# Designing a nanobody against a MIP18 family-like protein

The target is a MIP18 family-like domain-containing protein.

Target sequence: MKFTDDQIADIGEEIINVLKTVYDPEIPVDIYELGLVYDVQISDDADVKIIMTLTTPNCPVAETLPQEVKDKVAEVENVKSVDLELTFEPSWNKDMMSEEAKFELGML

Starting nanobody, numbered sequentially along the chain: QLQLVESGGGLVQAGGSMRLSCAASRNVEELEVGWHRQAPGKQRELVAKIRGRVLTYADSVKGRFTISRDNTKNTVYLQMNSLKVEDTAVYYCAARWIGEPEEYWGQGTQVTVSS

Every structure and outcome here reflects a computer prediction of the interface rather than a laboratory measurement.

## CDR2 beside the target's Gln41 to Asp44

Q: The binder's Tyr57 makes backbone hydrogen bonds with target Ile42 and Asp44. What happens on changing tyrosine 57 to phenylalanine?

A: Computed binding goes up, and this variant becomes the current lead. Phe57 keeps both bonds and rests against target Gln41. Elsewhere, binder Arg53 gains contacts with target Tyr32 and Tyr38, while binder Leu46 leaves target Asp5. The site may prefer a ring without a polar hydroxyl.

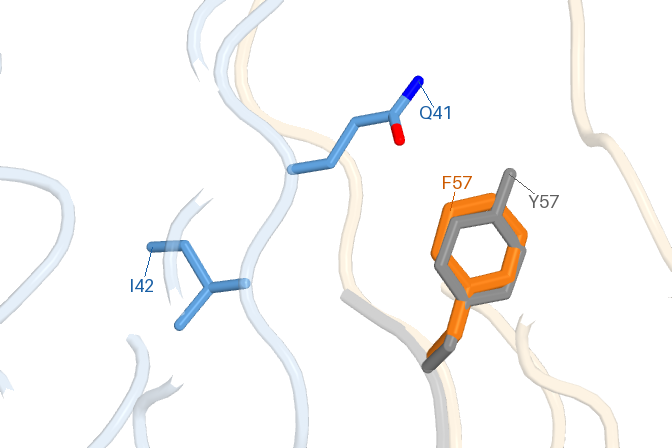
Tyrosine 57 to phenylalanine, with the old side chain gray, the new one orange, and target Gln41 and Ile42 blue. Throughout, dashed lines are the polar contacts of just the one model drawn; the text follows the consensus of the predictions, so the two can differ.

Q: Binder Ala58 only grazes target Asp44. What about alanine 58 to arginine?

A: The change is predicted to improve binding and is kept. Arg58 also makes little contact, but its positive charge may suit the acidic target loop around Asp44.

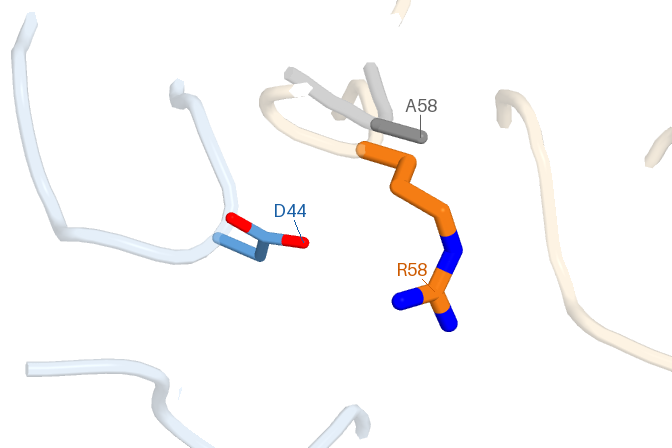
Alanine 58 to arginine, beside target Asp44.

Q: With Arg58 hardly reaching target Asp44, how does arginine 58 to leucine fare?

A: The predicted effect is negative, so arginine stays. Leu58 just brushes target Lys2 and Asp44, probably giving up a useful charge for almost no hydrophobic contact.

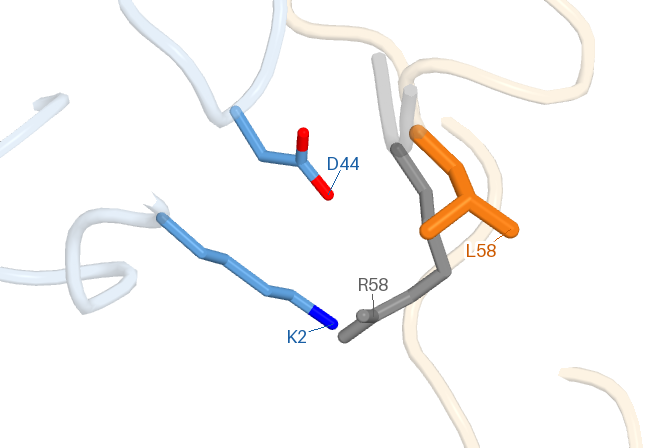
Arginine 58 to leucine, near target Lys2 and Asp44.

Q: Binder Phe57 lies against target Gln41, Arg58 skims target Asp44, and Glu103 in CDR3 has no consistent partner. What if we combine phenylalanine 57 to tyrosine, arginine 58 to alanine and glutamate 103 to leucine?

A: Computed binding goes down sharply, and the current lead stands. Tyr57 and Ala58 make much the same contacts as before, and Leu103 finds no steady partner, so contacts do not explain the drop. Undoing both earlier gains probably matters, though Leu103 may contribute.

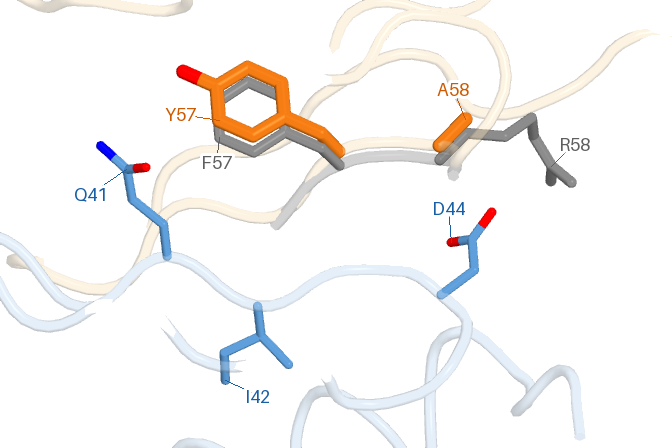
Phenylalanine 57 to tyrosine and arginine 58 to alanine, with target Gln41, Ile42 and Asp44.

Q: Binder Arg58 sits at the edge of target Asp44. What does reversing its charge, arginine 58 to aspartate, do?

A: It is predicted to impair binding and is dropped. Asp58 forms a salt bridge with target Lys2 but also sits near the negative Asp44, where repulsion may outweigh that gain.

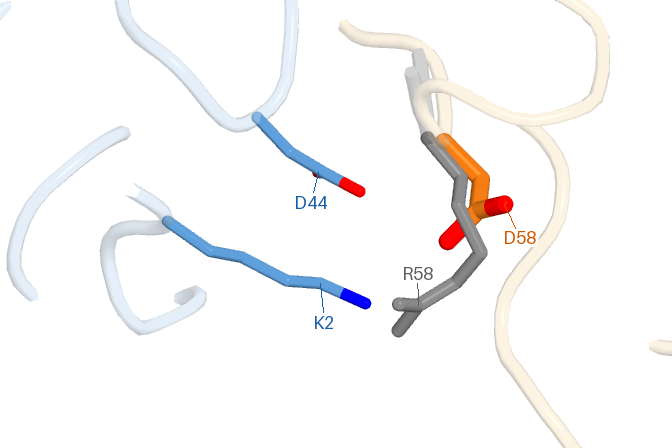
Arginine 58 to aspartate, with target Lys2 and Asp44.

Q: Binder Phe57 touches target Gln41 and bonds to the backbone of Ile42 and Asp44. What follows from phenylalanine 57 to serine?

A: This is predicted to be severely damaging, and Phe57 stays. The binder can no longer be placed reliably on the target. Serine offers the same backbone groups, so the ring may be what holds them in position.

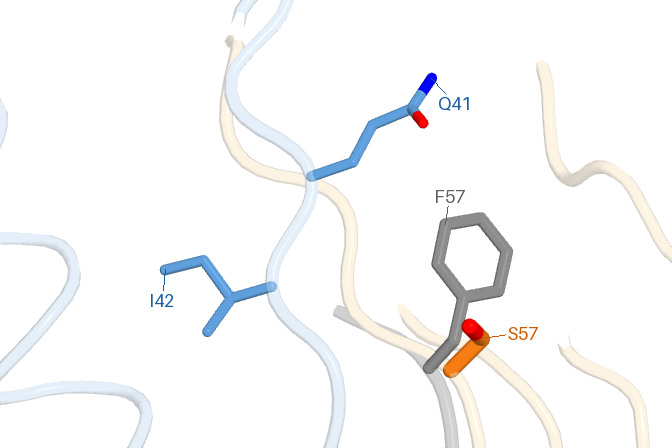
Phenylalanine 57 to serine, with target Gln41 and Ile42.

## CDR2 between the target's strand and helix

Q: Binder Val54 touches Ile16 in a target helix, while binder Leu55 and Phe57 run along target Asp39 to Asp44. How do valine 54 to isoleucine, leucine 55 to isoleucine and phenylalanine 57 to tyrosine fare together?

A: The trio is predicted to destabilize the complex greatly and is set aside. Ile54 adds contact with target Gly12 and Ile55 keeps leucine's contacts, but Tyr57 loses its backbone bonds. That makes tyrosine a suspect, although this variant cannot isolate it.

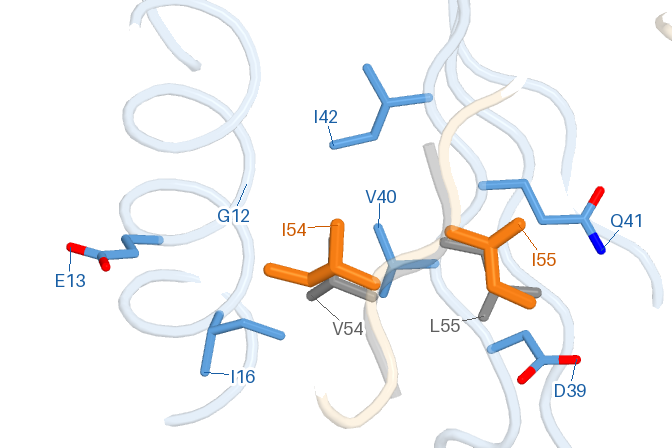
Valine 54 to isoleucine and leucine 55 to isoleucine, with target Gly12, Ile16 and Asp39 through Ile42.

Q: Binder Leu55 rests on target Asp39 and Gln41 and pairs with the backbone of Val40 and Ile42. What about leucine 55 to isoleucine alone?

A: It is predicted to be tolerated, with no clear gain, so the current lead keeps leucine. Ile55 preserves all these contacts, suggesting that either shape fits and that this change alone does not account for the previous drop.

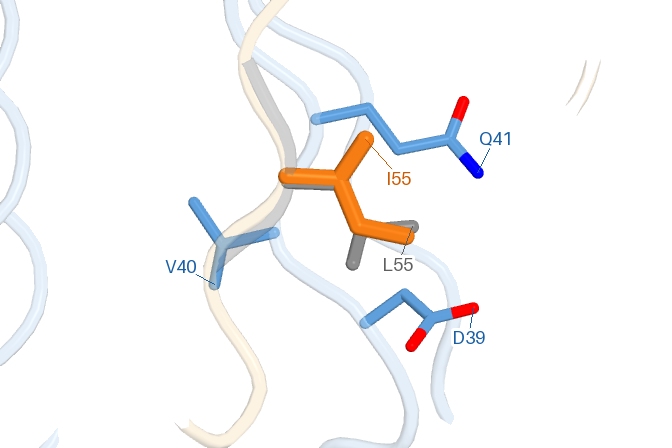
Leucine 55 to isoleucine, with target Asp39, Val40 and Gln41.

Q: Binder Thr56 sits against Ile8 in the target helix. What is the effect of threonine 56 to isoleucine?

A: Computed binding falls steeply, and threonine remains. Ile56 still touches Ile8, but hydrogen bonds disappear from binder Arg53 to the target's Tyr32 backbone and from binder Phe57 to target Asp44. The larger side chain may nudge the paired strands out of alignment.

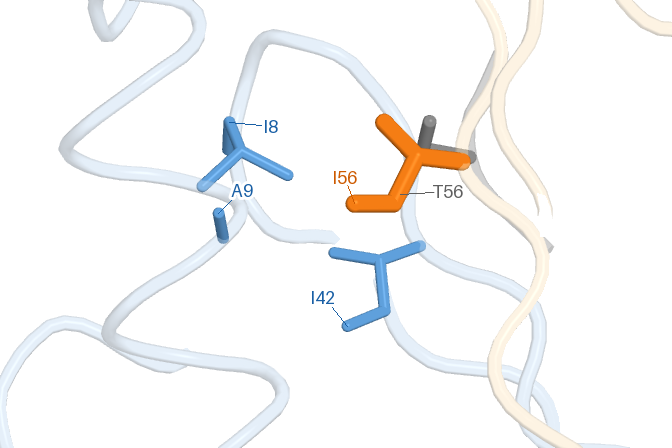
Threonine 56 to isoleucine, with target Ile8, Ala9 and Ile42.

## The surface around target Val40 and the Asp44 loop

Q: Binder Arg51 forms a salt bridge with target Glu13, and binder Val54 touches target Ile16. Between them, Arg53 lies against target Tyr32 and Tyr38 and hydrogen bonds to Tyr32, Val37 and Val40. What comes of arginine 51 to glycine, arginine 53 to isoleucine and valine 54 to isoleucine?

A: The combination is predicted to be advantageous, and all three changes enter the current lead. Gly51 has no lasting contact. Ile53 keeps the backbone bond to target Val40 and nestles among Tyr32, Val37, Tyr38 and Val40, while Ile54 reaches target Gly12, Ile16 and Val40. Broader hydrophobic contact plausibly outweighs the lost polar bonds, but no single change can claim the credit.

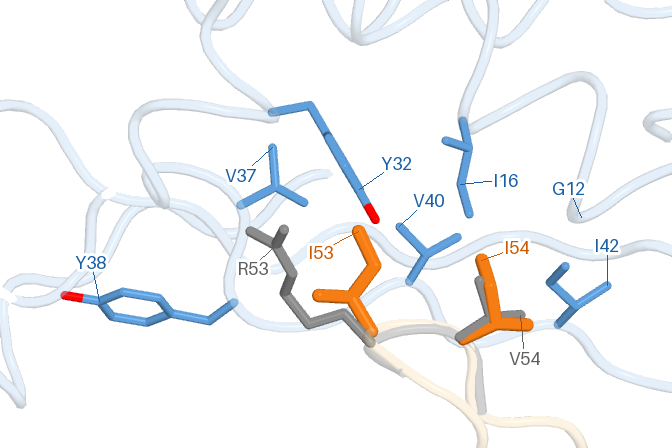
Arginine 53 to isoleucine and valine 54 to isoleucine, with target Gly12, Ile16, Tyr32, Val37, Tyr38 and Val40.

Q: Binder Ile54 now sits among target Gly12, Ile16 and Val40. How does isoleucine 54 to tyrosine do?

A: The predicted effect is strongly negative, so Ile54 is retained. No dependable bound arrangement emerges, perhaps because the ring is too large for the space between helix and strand.

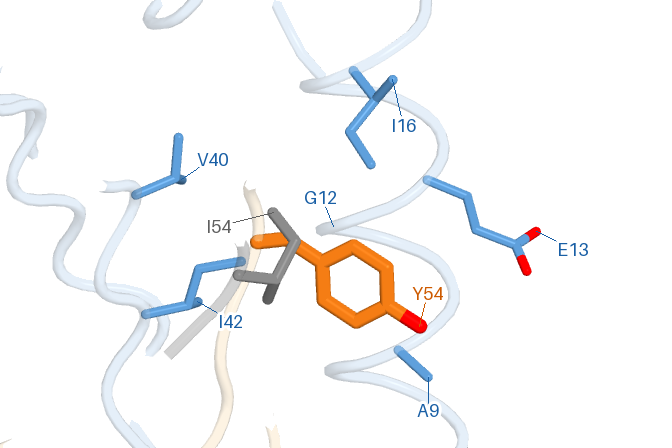
Isoleucine 54 to tyrosine, with target Gly12, Ile16, Val40 and Ile42.

Q: In the current lead, Arg58 forms a salt bridge with target Asp44. What happens with arginine 58 to asparagine?

A: Computed binding goes down, and arginine is kept. Neutral Asn58 loses the bridge and only skims target Lys2 and Asp44, again suggesting a preference for positive charge.

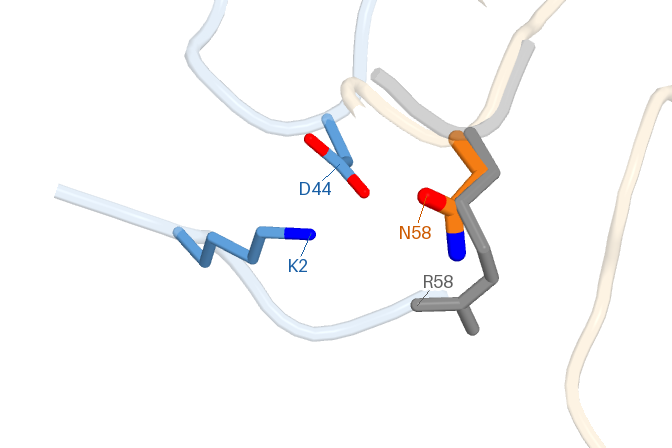
Arginine 58 to asparagine, near target Lys2 and Asp44.

Q: Binder Ile53 contacts target Tyr32, Val37, Tyr38 and Val40. What about isoleucine 53 to histidine?

A: This is predicted to impair binding severely and is not adopted. His53 hydrogen bonds to the target backbone at Tyr38 and Val40, but stays closely packed only with Tyr32. Binder Ile54 also loses target Val40. The added hydrogen bond seems a poor trade for nonpolar contact.

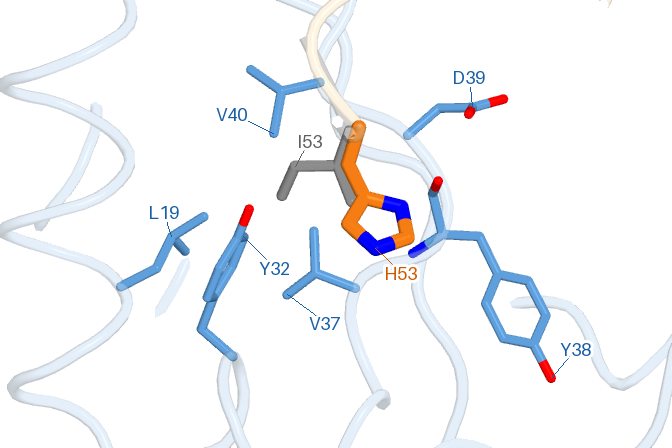
Isoleucine 53 to histidine, with target Tyr32, Val37, Tyr38 and Val40.

Q: Binder Ile53 covers that same patch, Leu55 lies on target Asp39 and Gln41, and Arg58 pairs with target Asp44. What if we combine isoleucine 53 to arginine, leucine 55 to isoleucine and arginine 58 to alanine?

A: The variant is predicted to destabilize the complex, leaving the current lead in place. Arg53 bonds to the backbone of target Tyr32 and Val37 but packs less widely, Ile55 matches leucine's contacts, and Ala58 loses the salt bridge. Since Ile55 alone is neutral in an earlier lead, positions 53 and 58 are the likelier causes.

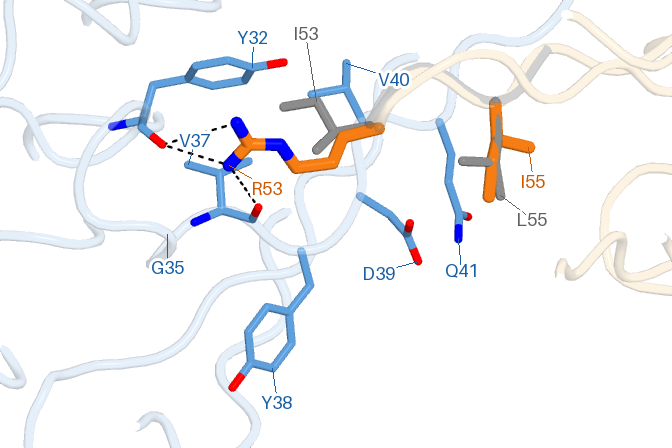
Isoleucine 53 to arginine and leucine 55 to isoleucine, with target Tyr32 and Val37 through Gln41.

Q: Back at binder Ile54, against target Gly12, Ile16 and Val40, what does isoleucine 54 to lysine do?

A: It is predicted to be highly damaging and is discarded. The binder's placement becomes uncertain, probably because burying a charge among nonpolar residues is costly.

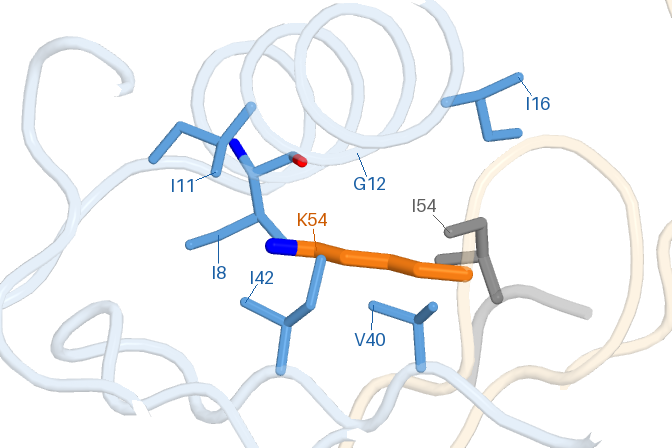
Isoleucine 54 to lysine, laid onto the current lead's pose, with target Ile8, Gly12, Ile16, Val40 and Ile42.

Q: With Ile54 touching those same target residues, how does isoleucine 54 to methionine fare?

A: Computed binding drops a long way, and isoleucine stays. Met54 keeps all those contacts and adds target Ile42, so contacts alone do not explain the result. A flexible, unbranched chain may fit less well than a compact, branched one.

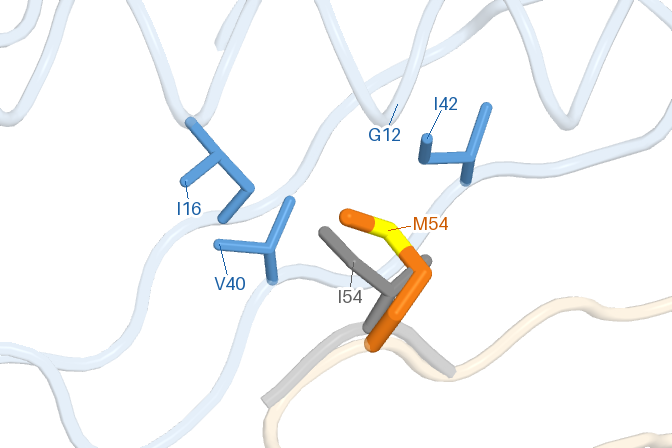
Isoleucine 54 to methionine, with target Gly12, Ile16, Val40 and Ile42.

## The whole interface

The best design carries arginine 51 to glycine, arginine 53 to isoleucine, valine 54 to isoleucine, tyrosine 57 to phenylalanine and alanine 58 to arginine. Its predicted binding is far better than the starting nanobody's, and its interface is modelled with confidence.

Final sequence: QLQLVESGGGLVQAGGSMRLSCAASRNVEELEVGWHRQAPGKQRELVAKIGGIILTFRDSVKGRFTISRDNTKNTVYLQMNSLKVEDTAVYYCAARWIGEPEEYWGQGTQVTVSS

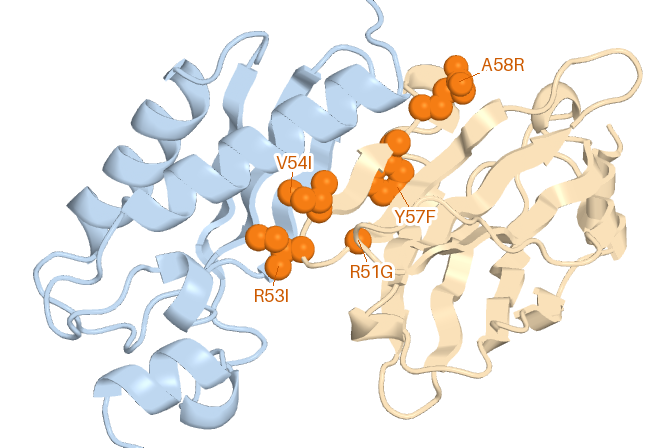
The final complex, with the target pale blue, the binder pale orange and side chains that differ from the start as orange spheres.

The predictions favor a CDR2 that pairs with the target's strand, using the backbone of binder positions 53, 55 and 57 to bond with target Val40, Ile42 and Asp44. The binder's framework adds salt bridges from Asp59 to target Lys2 and from Lys62 to target Asp47.

For side chains, they favor compact, branched hydrophobic residues at 53 and 54, with isoleucine at both alongside Gly51 in the best design. Position 55 accepts leucine or isoleucine, 56 prefers threonine to isoleucine, 57 favors phenylalanine, and 58 favors a positive arginine near target Asp44.

They argue against histidine at 53, aromatic, charged or long flexible residues at 54, serine or tyrosine at 57, and neutral or acidic residues at 58.